# Designing a minibinder for ZapA

ZapA is a bacterial cell division protein, and the version studied here comes from Hyphomicrobiales. The binding site is mostly helical, with a hydrophobic patch next to a stretch of charged side chains.

Target sequence: MPQVTVNIAGKSYRMACADGEETHLDGLARLLDGRIAQMREAFGEIGDMRLQVMAALTLADELGEARSRTARLEAEIAELKGIVANGDARAHDSEARLAGAILEASARIERLARSLNAASSAAMPGQNSLPGKGVPGKELSGKEQVSRNQDDSGGYDDSEPG

Starting binder, 67 residues: LDGLYRRLRAFEAEMRVLMRMFHNLNGTDDDIGFWSTFAEYLKARRMASRTRIALGEVKAAMRLHNS

The hydrophobic patch includes target F43, I46, V53, M54 and L57, with R50 alongside, while target D61, E62 and E65 form an acidic stretch. The binder lays its second helix along both, and its first helix and the connecting loop meet target F43 and I46.

All structures and binding outcomes here are computed, not measured in a laboratory. Each variant adds one mutation to the current lead, meaning the best design so far, and is compared with it.

## The acidic stretch and its hydrophobic neighbours

Problem: Binder R50, in helix 2, forms a salt bridge with target E65. Summarise the binding consequence of R50K.

Solution: Reduced binding is predicted, so the starting design remains the current lead. Lysine still pairs with target E65, but the binder shifts its position. Arginine's longer reach may matter, though the contacts alone do not explain the loss.

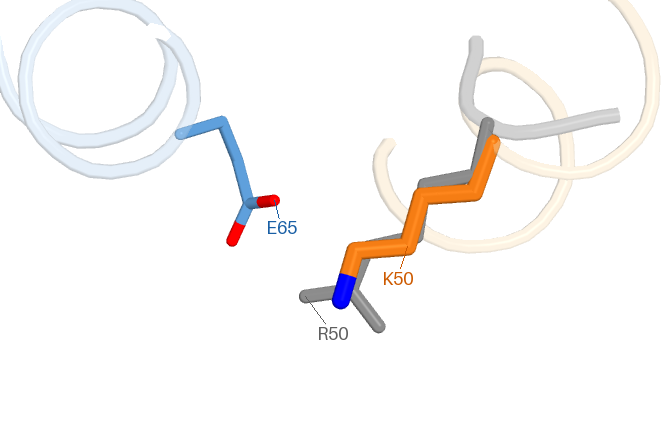
R50K beside target E65, with the old side chain in gray, the new one in orange and the target residue in blue. Only one of the repeated predictions is pictured each time, with dashes for its possible hydrogen bonds; the description keeps to bonds found in a majority of the models.

Problem: Binder L42, in helix 2, rests against target L57 and T58. Assuming the L42R variant were built, would it beat the current lead?

Solution: Probably not; it is predicted to fall short, and leucine stays. The variant cannot be placed reliably on the target, so its contacts are unknown. A long, charged side chain plausibly suits this largely nonpolar spot poorly.

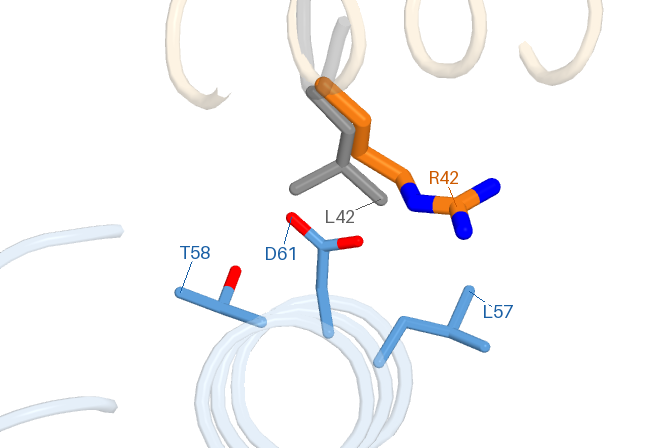
L42R laid onto the earlier design's pose, with target L57, T58 and D61.

## The loop and the margins of the interface

Problem: Binder D29 sits in the loop and has no stable contact with the target. Is binding gained or reduced with D29G?

Solution: Gained, according to the prediction, and D29G joins the current lead. Glycine has no stable contact either, but the binder settles differently on the target. The effect may be indirect, since glycine removes a charge and lets a loop adopt backbone angles that other residues find costly.

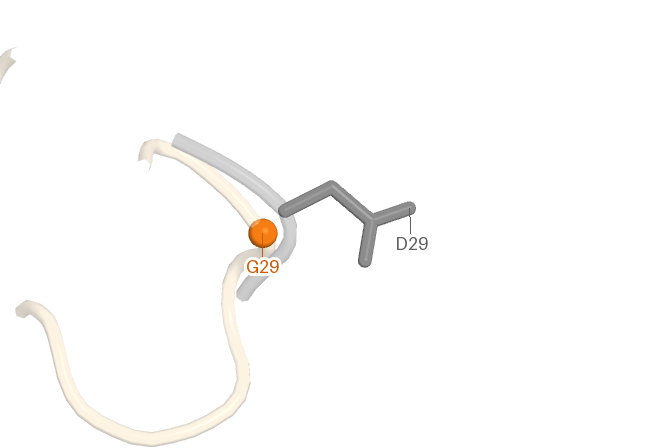
D29G, with no target residue near enough to be drawn.

Problem: Binder D31, early in helix 2, forms a salt bridge with target R50. Does D31S tend to improve or spoil binding?

Solution: It seems to do neither in the prediction, and the current lead keeps aspartate. Serine gives up the salt bridge and finds no lasting partner. This ion pair apparently adds little, perhaps because water competes for both charges.

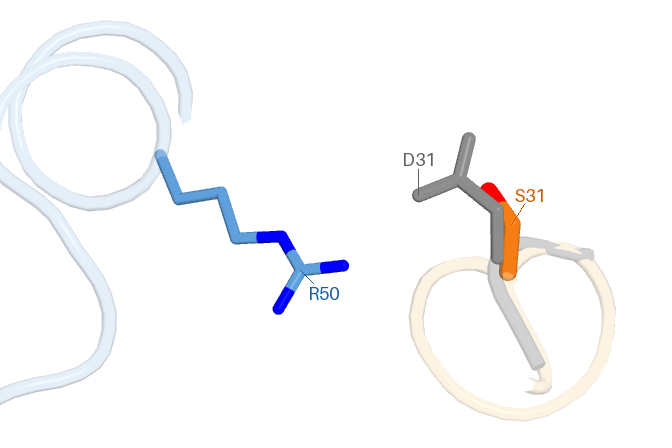
D31S beside target R50.

Problem: Binder E57, far along helix 2, only grazes target R72. What happens to binding if we go with E57D?

Solution: Predicted binding is roughly unchanged, so glutamate stays. The shorter aspartate makes no consistent contact with the target, and there was probably little to lose.

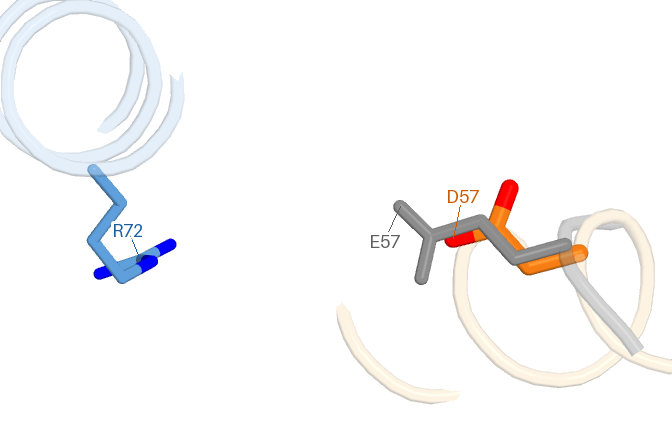
E57D beside target R72.

## The binding face of helix 2

Problem: Binder R46 forms a salt bridge with target D61 and lies against target E65. How would binding shift if the binder took on R46Y?

Solution: It is predicted to weaken sharply, and the variant is dropped. Tyrosine only brushes target D61. Binder S49 gains a hydrogen bond to target E65, but binder R50 loses its salt bridge to that residue, and binder L42 loses its packing against target L57. A bulky, neutral ring seems both to forfeit the charge pairing and to unsettle its neighbours.

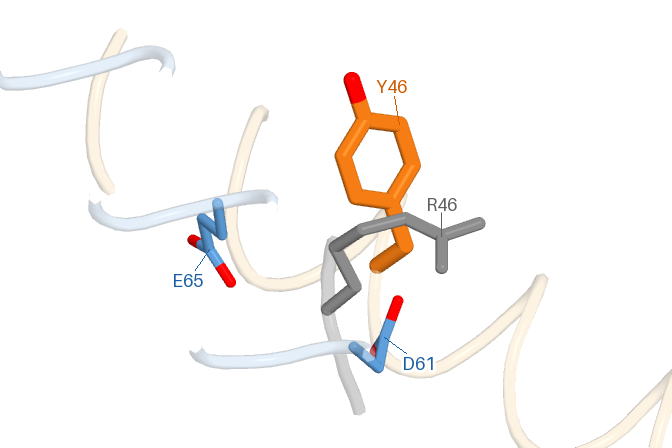
R46Y with target D61 and E65.

Problem: Return to binder L42, which sits against target L57 and T58. Summarise the binding consequence of L42G.

Solution: Computed binding is greatly reduced, so leucine is kept. Glycine loses both contacts and merely skims target D61. Removing the side chain probably leaves a gap in the interface, and glycine also tends to destabilise helices.

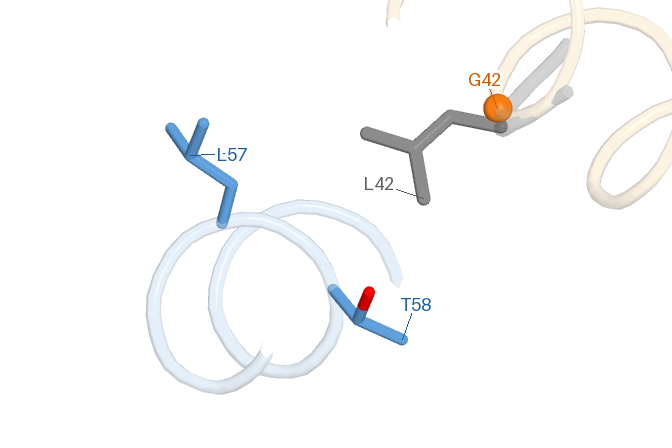
L42G with target L57 and T58.

Problem: Binder F34 nestles among target I46, R50 and M54. If the F34H variant were built, would it bind better than the current lead?

Solution: Probably not; it is expected to fall far short and is set aside. No dependable bound arrangement emerges, so histidine's contacts cannot be read. Its smaller, more polar ring is presumably a poor substitute against target I46 and M54.

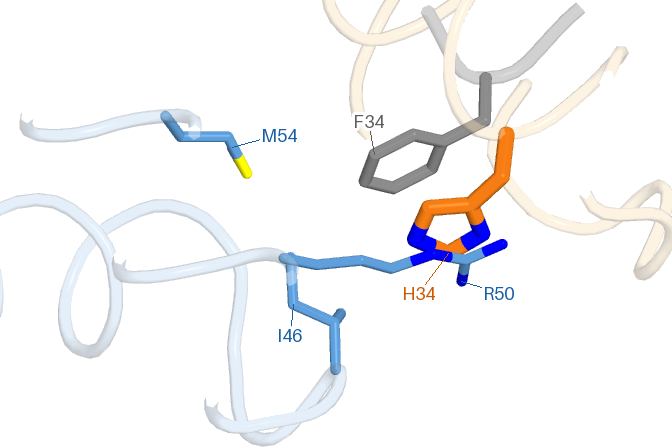
F34H laid onto the earlier design's pose, with target I46, R50 and M54.

Problem: Binder Y41 leans on target F43. Is binding gained or reduced with Y41F?

Solution: Neither; predicted binding is about the same, and tyrosine stays. Phenylalanine also packs against target F43, which suggests that the ring supplies the contact and the hydroxyl is dispensable.

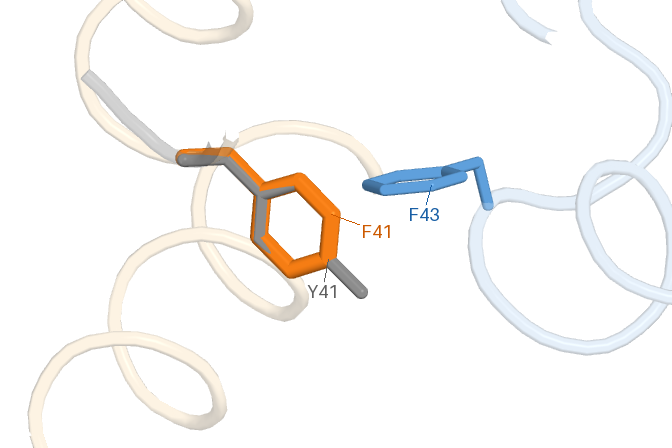
Y41F beside target F43.

Problem: Binder R46 still pairs with target D61 and rests on target E65. Would you expect R46N to improve or spoil binding?

Solution: It is predicted to spoil it, so arginine remains. Asparagine touches target E65 and hydrogen-bonds to it, while binder E57 gains a salt bridge with target R69. These gains apparently cannot replace the salt bridge to target D61, which tyrosine also gives up.

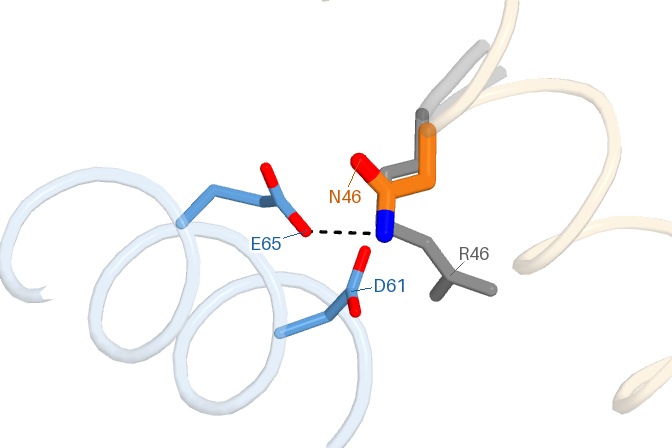
R46N with target D61 and E65.

## Around the hydrophobic patch

Problem: Binder F22, in helix 1, packs against target F43. What happens to binding if we choose F22V?

Solution: Predicted binding improves, and the current lead now carries F22V/D29G. Valine keeps the contact with target F43, and hydrogen bonds appear nearby. Binder H23 bonds to the backbone of target F43, and binder N26 bonds to target R50 and the backbone of target I46. The smaller side chain may let helix 1 and the loop settle close enough to form them.

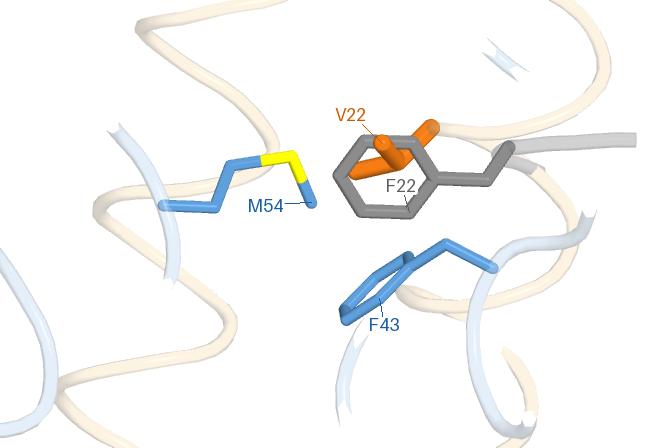
F22V with target F43 and M54.

Problem: The ring of binder F34 touches target I46, M54 and the positively charged R50. How would binding shift with F34D?

Solution: It is expected to weaken greatly, and the mutation is not kept. Aspartate forms a salt bridge with target R50, and binder E57 forms one with target R72. However, the ring's packing is gone, binder N26 loses its hydrogen bonds to target I46 and R50, and binder W35 parts from target R50. Matching a nearby charge seems a poor trade for hydrophobic packing here.

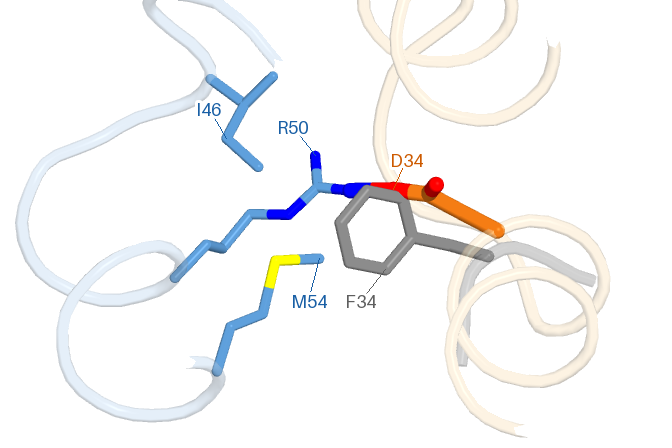
F34D with target I46, R50 and M54.

Problem: Binder W35, in helix 2, spreads across target R50, V53, M54 and L57. Summarise what W35L does to binding.

Solution: Much weaker binding is predicted, so tryptophan stays. Leucine holds no stable contact with the target, although binder E57 gains a salt bridge with target R72. Leucine is hydrophobic too, but it probably lacks the reach and breadth to cover this surface.

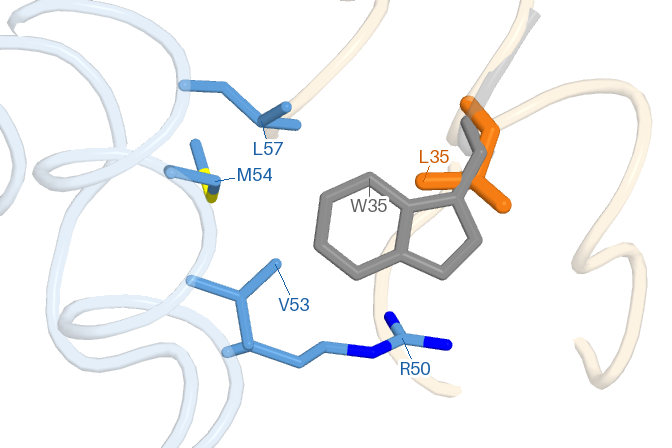
W35L with target R50, V53, M54 and L57.

Problem: Consider binder F34 again, packed against target I46, R50 and M54. Assuming F34Y were built, would it beat the current lead?

Solution: Probably not; its modelled binding is weaker, and phenylalanine is retained. Tyrosine still lies against target R50 and M54 but leaves target I46, whose backbone also loses its hydrogen bond with binder N26. The added hydroxyl may fit poorly here, while the preserved six-membered ring could explain why the loss is milder than with histidine or aspartate.

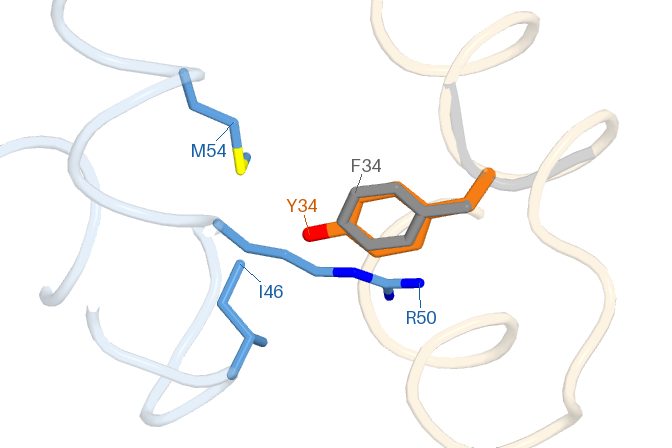
F34Y with target I46, R50 and M54.

## Charged and nonpolar contacts across the two helices

Problem: Binder R45, in helix 2, lies against target E62 and forms a salt bridge with it, close to the like charge of target R35. Is binding gained or reduced with R45K?

Solution: Neither; computed binding is essentially level, so arginine stays. Lysine preserves the salt bridge with target E62, and binder E57 picks one up with target R72. Either positive side chain appears to serve here, unlike at binder position 50.

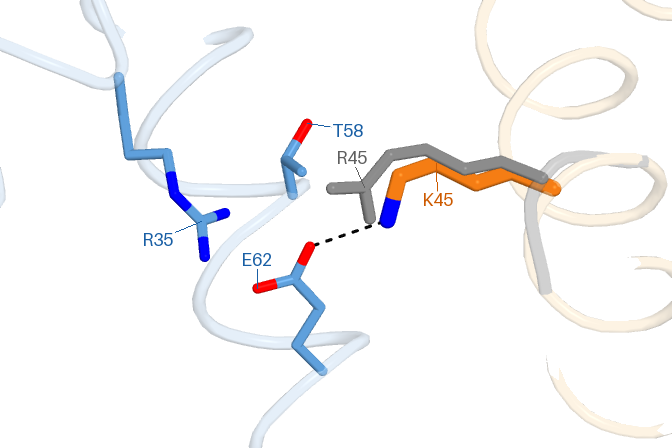
R45K with target R35, T58 and E62.

Problem: Binder V22, in helix 1, touches target F43. Does V22L tend to improve or spoil binding?

Solution: It tends to spoil it in the prediction, and the current lead keeps valine. Leucine still meets target F43, and binder R45 gains contact with target T58, but binder F38 loses its packing against target F43. Leucine and phenylalanine both trail valine, which suggests that extra bulk here interferes with neighbouring contacts.

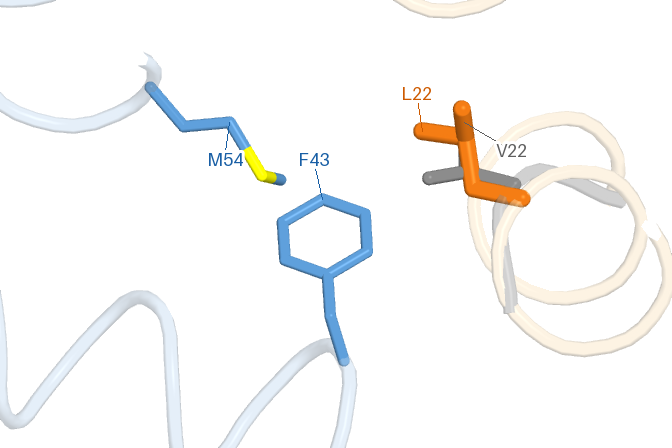
V22L with target F43 and M54.

Problem: Binder L42, in helix 2, contacts target L57 and T58. How would binding shift if the binder took on L42I?

Solution: It is predicted to stay about the same, so the current lead stands. Isoleucine keeps the contact with target L57 and trades target T58 for D61. Together with the arginine and glycine variants, this points to a preference for a medium-sized hydrophobic side chain, with some freedom in its shape.

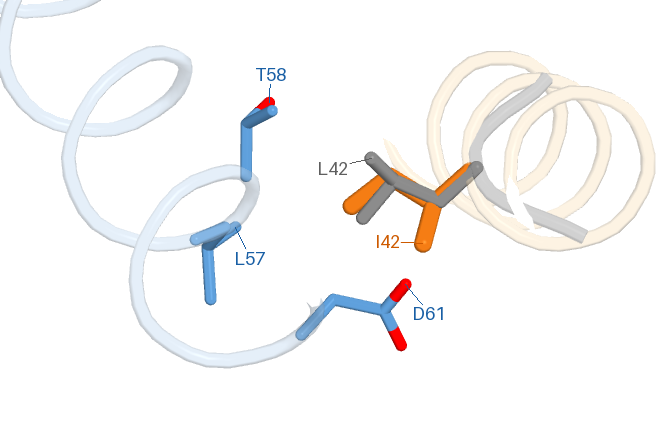
L42I with target L57, T58 and D61.

## The whole interface

The best design in the series carries F22V/D29G. Its predicted binding is far better than that of the starting design, and its interface is modelled with confidence.

Final sequence: LDGLYRRLRAFEAEMRVLMRMVHNLNGTGDDIGFWSTFAEYLKARRMASRTRIALGEVKAAMRLHNS

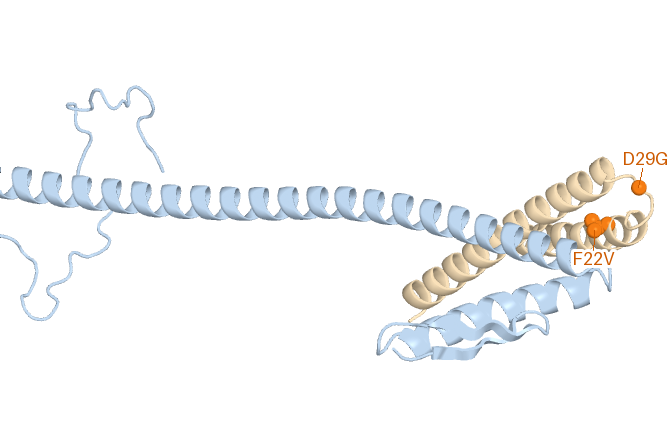
The final complex, with the target in pale blue, the binder in pale orange and the side chains that differ from the start as orange spheres.

The predictions favor a binder that covers ZapA's hydrophobic patch with well-fitted nonpolar side chains: phenylalanine at binder position 34, tryptophan at 35, and leucine or isoleucine at 42. Either tyrosine or phenylalanine serves at 41. Binder M19 and F38 also lie on this patch, though no variant tests them. Compact valine is preferred at binder position 22, where it accompanies hydrogen bonds from binder H23 and N26, and glycine is preferred over aspartate at loop position 29.

Along the acidic stretch, the predictions favor arginine at binder position 46 to pair with target D61, and arginine over lysine at binder position 50 to pair with target E65. Binder position 45 accepts either residue opposite target E62, while binder positions 31 and 57 tolerate the mutations tried.

The changes to avoid, by the same predictions, are added polarity at binder position 34, a smaller side chain at 35, a charge or a missing side chain at 42, extra bulk at 22, and loss of the positive charge at 46.